Side-chain replacements in a minibinder against ribonuclease VapC

The target is the bacterial ribonuclease VapC: MSDKYFLDTNIFVYSYDRSAKAKRSRAQELIESALQTHRGVISTQVLQEFLNVSTTKFAKRLTTHDSYRYLDSVLAPLCEVFPSVALYRSALELREETRYSFYDSLIIAAALHAGCTTLYSEDLRDGHNVRGLRIRDPFPGSV

The starting minibinder is: MTFEEKGRQLAREYYDSGGETFEAAYRRLHRWARAAGSSDDSLEEVKREYRVRVARVIWEAADAN

Modelled complex:
Amino acid sequence: MSDKYFLDTNIFVYSYDRSAKAKRSRAQELIESALQTHRGVISTQVLQEFLNVSTTKFAKRLTTHDSYRYLDSVLAPLCEVFPSVALYRSALELREETRYSFYDSLIIAAALHAGCTTLYSEDLRDGHNVRGLRIRDPFPGSV
Amino acid sequence: MTFEEKGRQLAREYYDSGGETFEAAYRRLHRWARAAGSSDDSLEEVKREYRVRVARVIWEAADAN
């Protein structure tokens, strides 16, 4: 049985990115594994960020129809961490500890609250260990 | 028709529908498999595999647009 892991918002963004074929393929593999094994999870922050970006900032924006299907079939099943005062307190503590932004610290807090041992993120420091959570860039050879 | 082929068909039908929930679509696949005498993996494994098929349909549809 694999350890539990958390998927940052950019993984879902790259899963739709036609221009970055290798990152797209890897992102889709991670999401498929999460759905197949129930070991990959997200929070409402990731869900909200993806729905906003995909409907407002994608070159080919998701329609309402596509958004409903993706929400019901992919995002909601993976979502395990919801807003709470405890989560936000953890995020504030982690921001002081790590010096990441509040929203990046909130992602880390969510991963810890879900019991994850790995956080897959392109934007955070690859290899950084925060209270036993290992942050990993899942994309090969990125410059 | 194989289980894989039926799963793809039903995932596409779910994607195309205006009001069908994922759970309703999954129940149709499960009923078909039982009627076909399929000796499948656990019910939960079948459901997880179906979610992957639906995700693939969604990405394929986005590529075609």

All structures and outcomes here come from computational prediction, and none is an experimental measurement.

1. The binder replacement A55->D alters a helix 3 alanine that lightly contacts target L35 and V74. Predicted binding is far weaker than for the starting design, which remains the parent sequence. The mutant cannot be placed reliably on the target, probably because a larger, charged group is costly to bury beside these nonpolar residues.

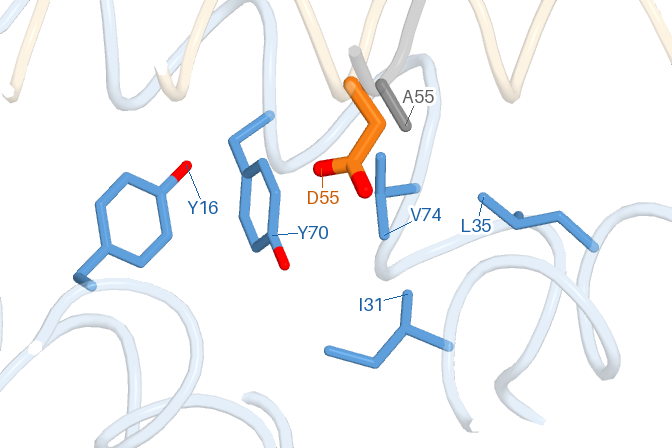
A55->D, with the old side chain in gray, the new one in orange, and target Y16, I31, L35, Y70 and V74 in blue. Only one of the repeated predictions is pictured each time, with dashes for its possible hydrogen bonds; a bond that most other predictions lack is treated as absent in the text.

2. I58->E replaces a helix 3 isoleucine that rests against target R69 and Y70. The change is expected to reduce affinity greatly. No dependable bound arrangement emerges, suggesting that a possible attraction to R69 cannot make up for lost hydrophobic packing.

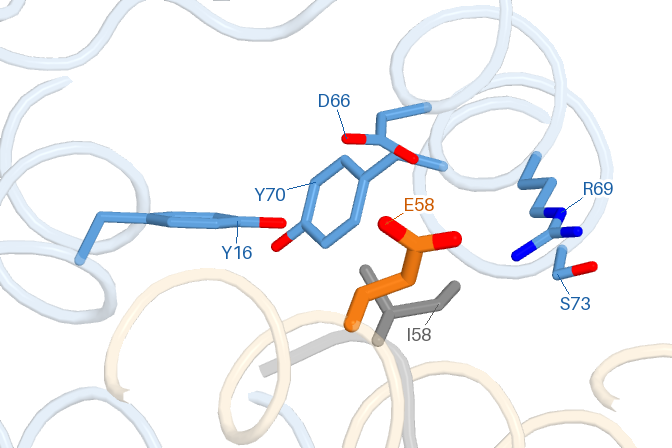
I58->E near target D66, R69 and Y70.

3. In R56->N, the original helix 3 arginine lies against target E32 and forms a salt bridge with it. Predicted binding is essentially unchanged, and the parent sequence is kept. Asparagine hydrogen bonds to E32, so a neutral polar contact appears sufficient.

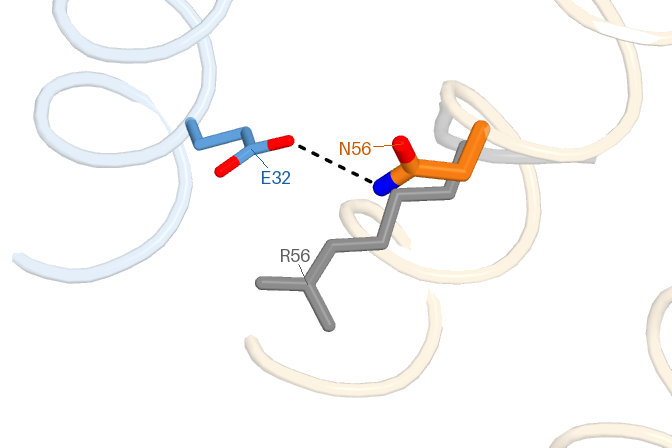
R56->N beside target E32.

4. W59->S removes a helix 3 tryptophan that hydrogen bonds to target S15 and nestles among S15, Y16, Q28, I31, E32 and Y70. The mutant is a far poorer predicted binder. Its position on the target is uncertain, most likely because serine cannot fill the space left by the indole ring.

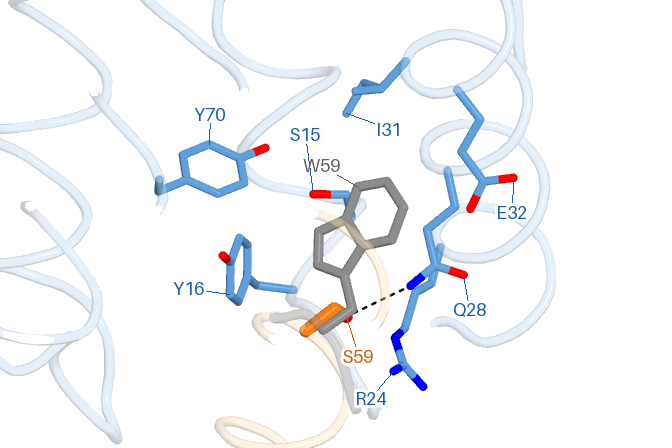
W59->S among target S15, Y16, Q28, I31, E32 and Y70.

5. R56->K exchanges the binder arginine paired with target E32 for another basic residue. Expected affinity is about the same, and the parent sequence keeps arginine. Lysine preserves both the packing and the salt bridge, although the asparagine mutant implies that the charge is dispensable.

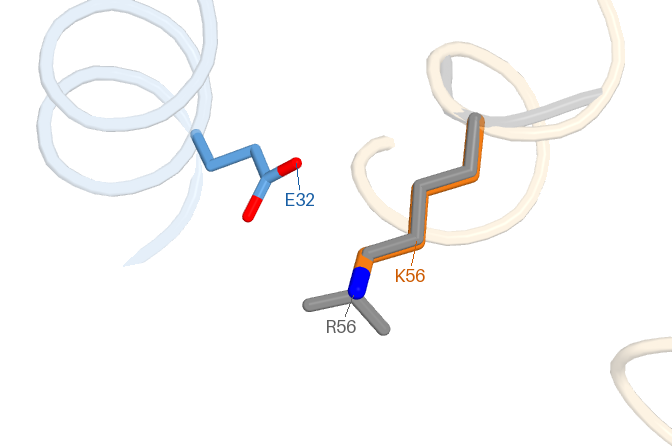
R56->K beside target E32.

6. G19->W replaces a binder loop glycine that only grazes target R69. Predicted binding hardly moves, and the replacement is not retained. Tryptophan finds no lasting partner, which may explain the indifference. Elsewhere, binder F22 gains contact with target S73, and binder S17 loses a hydrogen bond to target R69.

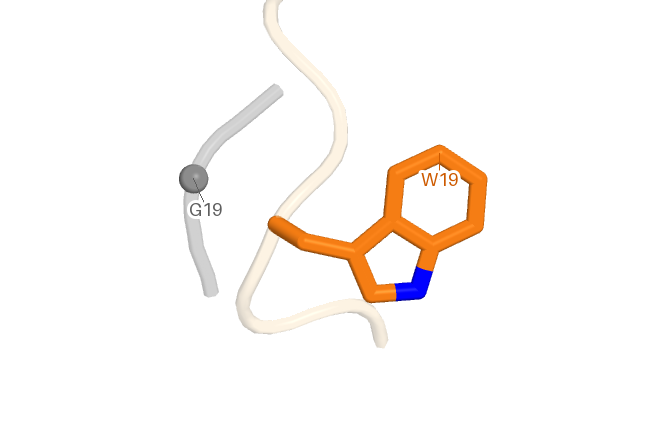
G19->W, with no target residue near enough to draw.

7. E45->Q neutralizes a helix 3 glutamate in marginal contact with target Q36. The mutant is a comparable predicted binder, so the parent sequence stands. Glutamine makes no persistent contact, and the position seems too peripheral for its charge to matter.

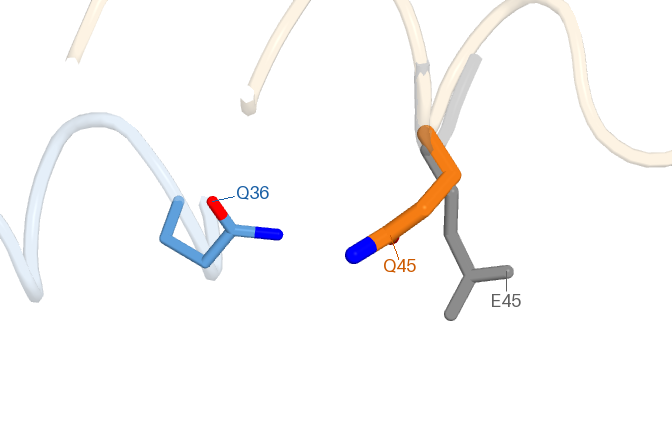
E45->Q near target Q36.

8. V52->L lengthens a helix 3 side chain that sits against target E32 and Q36. This is expected to reduce affinity, and valine stays. Leucine keeps E32 but loses Q36, while binder F22 gains target D72 and S73, and binder R51 also reaches S73. Leucine branches farther from the backbone than valine, a shape that may fit this surface less well.

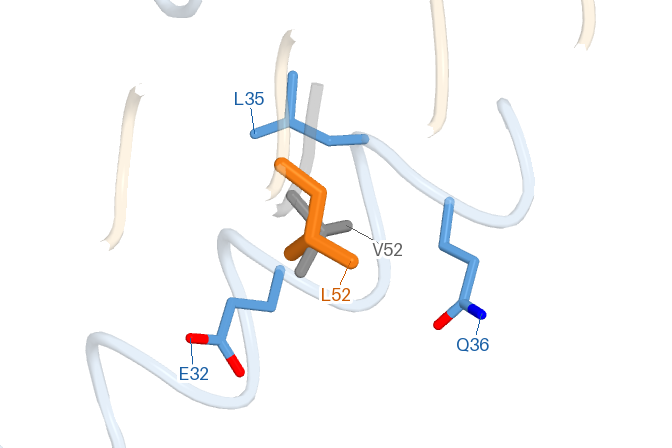
V52->L with target E32, L35 and Q36.

9. R51->S shortens a helix 3 residue that leans on target L35 and P77. Predicted binding is far stronger, and this mutant becomes the parent sequence. Serine retains L35 and hydrogen bonds to the backbone of target S73. Binder F22 settles against target D72 and S73, and binder V52 reaches L35, although binder S17 and R48 lose hydrogen bonds to target R69 and Q36, respectively. A small hydroxyl side chain probably lets the surfaces seat together better than the long arginine does.

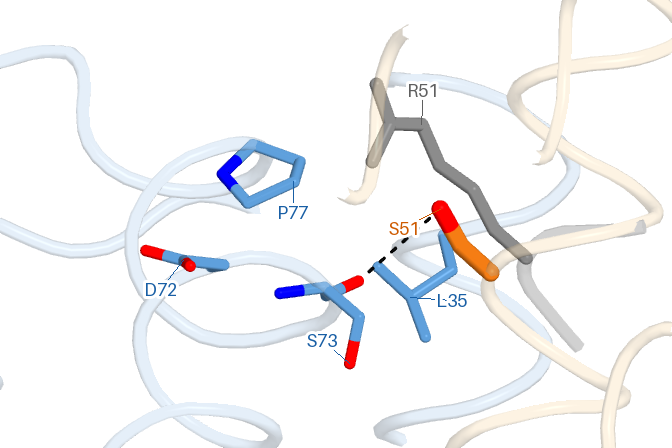
R51->S with target L35, D72, S73 and P77.

10. Y14->N replaces a helix 1 tyrosine that lies against target R69. The mutant is a poorer predicted binder than the new parent sequence and is set aside. Position 14 now makes a backbone hydrogen bond to R69 but loses the packing, suggesting that a broad ring against the arginine is the more useful contact.

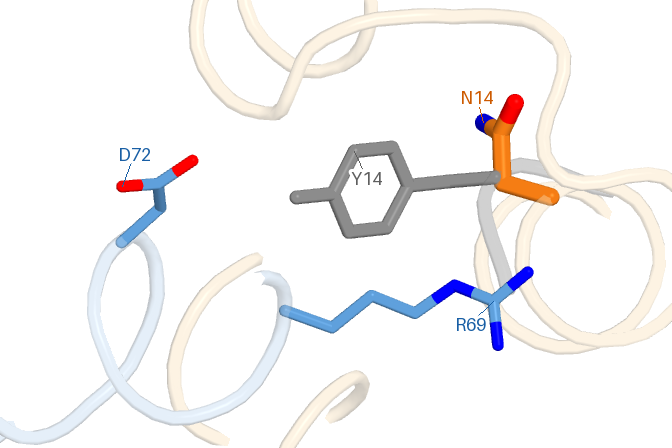
Y14->N near target R69 and D72.

11. A62->D adds a charge late in helix 3, where alanine touches target Y16. Expected affinity is little changed, and alanine is kept. Aspartate holds Y16 and adds backbone hydrogen bonds to target R18 and K60, plus a salt bridge with K60. These gains may be cancelled by repulsion from target D66 and by lost contacts of binder V52 and N65 with target L35 and K60, respectively.

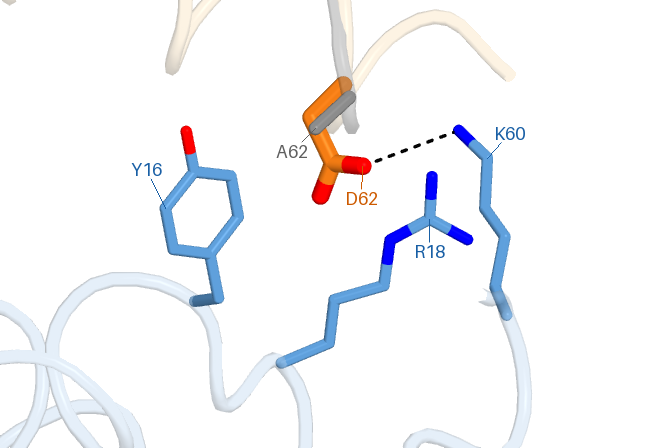
A62->D with target Y16, R18 and K60.

12. A55->W puts a large ring in place of the binder alanine that brushes target L35 and V74. Predicted binding is much weaker, and the parent sequence is unchanged. The ring contacts target Q28, I31, E32, L35, Y70 and V74, but binder W59 loses its hydrogen bond and packing with target S15, and binder R56 no longer lies against E32. The added bulk seems to intrude on the site W59 occupies. Together with the aspartate mutant, this points to a need for a small residue.

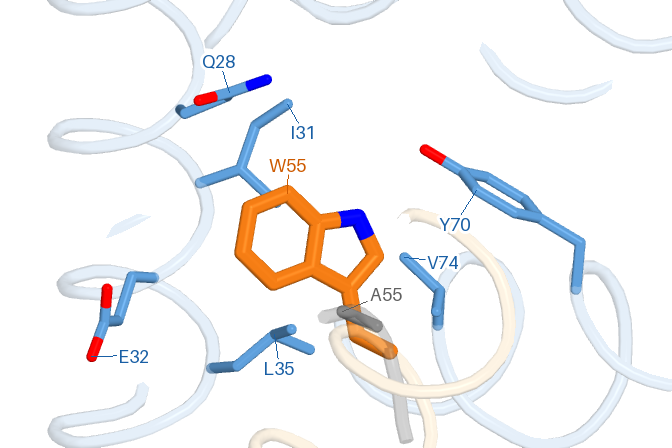
A55->W among target Q28, I31, E32, L35, Y70 and V74.

13. F22->K replaces the helix 2 phenylalanine that covers target D72 and S73. A large drop in affinity is expected, so phenylalanine stays. Lysine contacts D72 and hydrogen bonds to its backbone but leaves S73. Binder S51 also loses its hydrogen bond to S73, and binder Y15 its backbone hydrogen bond to target R69. The ring probably helps to seat neighboring parts of the interface.

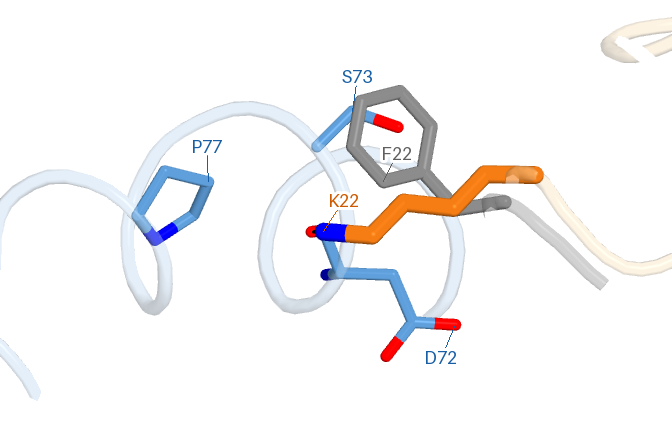
F22->K with target D72, S73 and P77.

14. I58->L swaps the binder isoleucine against target R69 and Y70 for its isomer. The replacement is expected to enhance affinity and joins S51 in the parent sequence. Leucine keeps both contacts and also reaches target D66. Unlike glutamate, it preserves the nonpolar character of the position, and its branching apparently fits better than that of isoleucine.

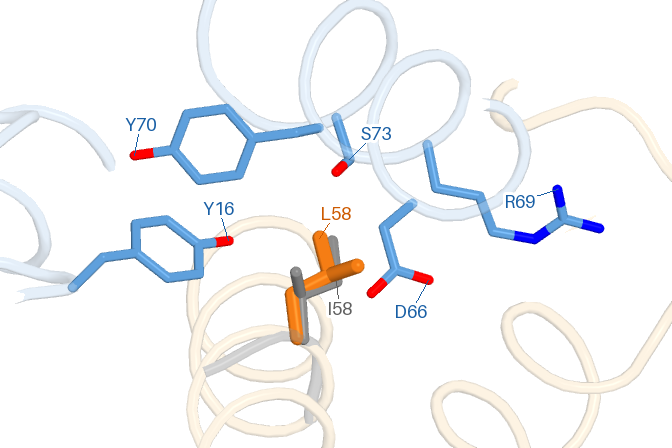
I58->L near target D66, R69 and Y70.

15. V54->A trims a helix 3 valine that abuts target S73. Predicted binding is weaker, and valine is retained. Alanine scarcely reaches S73, and a new hydrogen bond from binder R56 to target Q28 does not seem to repay the lost packing.

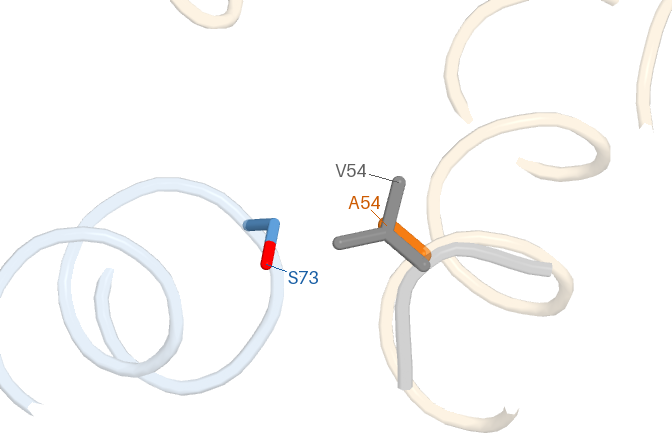
V54->A beside target S73.

16. Y50->F removes the hydroxyl from a helix 3 tyrosine that has no stable contact with the target. The mutant is a better predicted binder and becomes the parent sequence. Phenylalanine has no such contact either, so the interface does not explain the gain. An effect on the binder's own packing is one possibility.

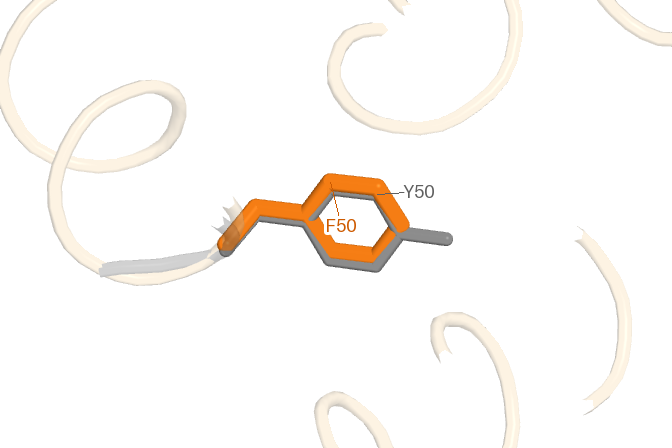
Y50->F, with no target residue near enough to draw.

17. D63->Q replaces a helix 3 aspartate that forms a salt bridge with target R24 and a backbone hydrogen bond to target R18. Predicted binding stays level, and aspartate is kept. Glutamine only skims target D17, R18 and R24, while binder A62 takes up a backbone hydrogen bond to R18. The salt bridge appears to contribute little.

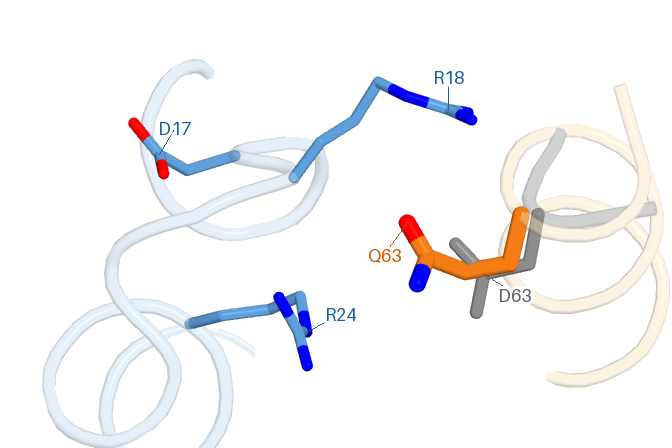
D63->Q with target D17, R18 and R24.

18. V52->I adds a carbon to the binder valine against target E32 and Q36. No real change in affinity is expected, and the parent sequence stands. Isoleucine keeps both contacts and adds target L35, while binder R56 loses its packing against E32. Isoleucine shares valine's branch at the beta carbon, which may be why it is tolerated where leucine is not.

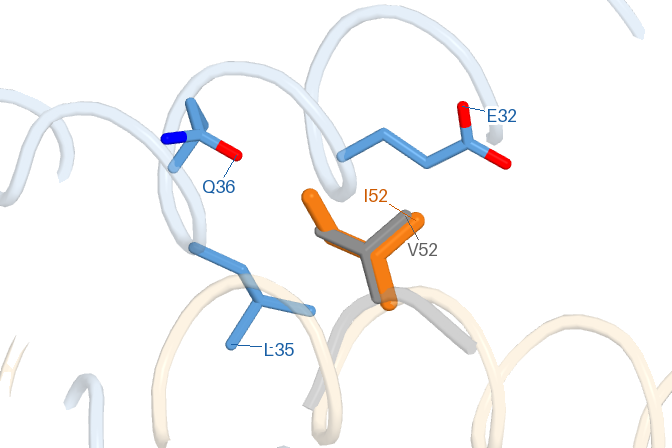
V52->I with target E32, L35 and Q36.

19. D41->L replaces a binder loop aspartate that lacks any lasting target contact. The mutant is an equivalent predicted binder and is not carried forward. Leucine also stays off the interface, and new packing and hydrogen bonding between binder E49 and target Q36 seem to add little.

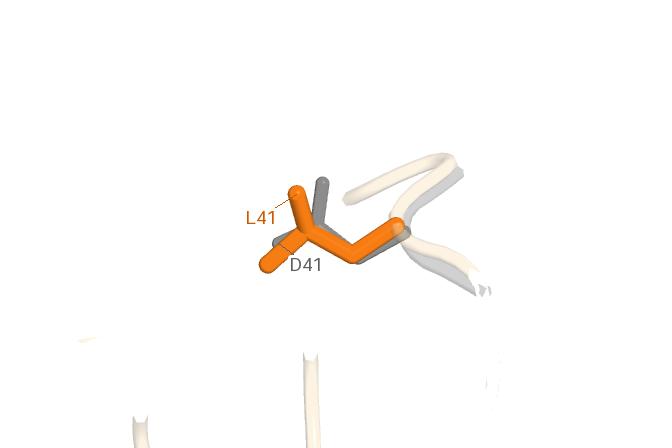
D41->L, with no target residue near enough to draw.

The best design overall carries Y50->F + R51->S + I58->L and is a far better predicted binder than the start. Its sequence is: MTFEEKGRQLAREYYDSGGETFEAAYRRLHRWARAAGSSDDSLEEVKREFSVRVARVLWEAADAN

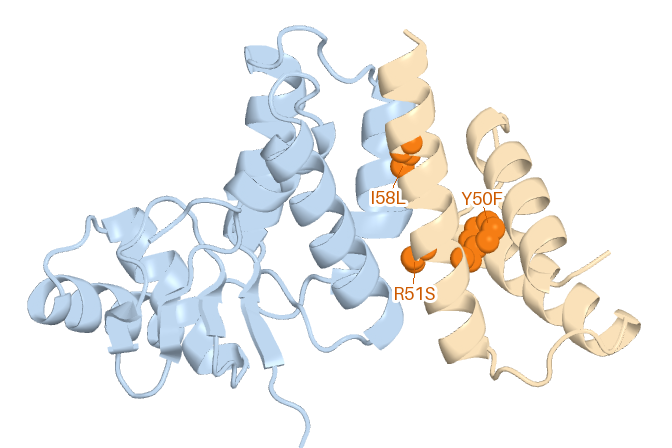
The final complex, with the target in pale blue, the binder in pale orange, and binder F50, S51 and L58 as orange spheres.

The predictions favor an interface carried mainly by binder helix 3. They call for tryptophan at 59 against target S15, Y16, Q28, I31 and E32, leucine at 58 against target D66, R69 and Y70, and a small hydrogen bond donor at 51 for the backbone of target S73. Binder position 55 is best left as alanine, 52 suits a beta-branched residue, and 54 needs enough bulk to reach S73. Aromatic rings at binder 14 and 22 lend support from the other helices, and phenylalanine is preferred to tyrosine at 50 for reasons the contacts do not reveal.

The changes to avoid are acidic residues at binder 55 or 58, bulk at 55, arginine at 51, leucine at 52, lysine at 22, and smaller side chains at 14, 54 or 59. The replacements tried at binder 19, 41 and 45 make little difference, as does adding or removing a salt bridge at 56, 62 or 63. On this surface of VapC, the predictions reward a close fit of shape more than charge pairing.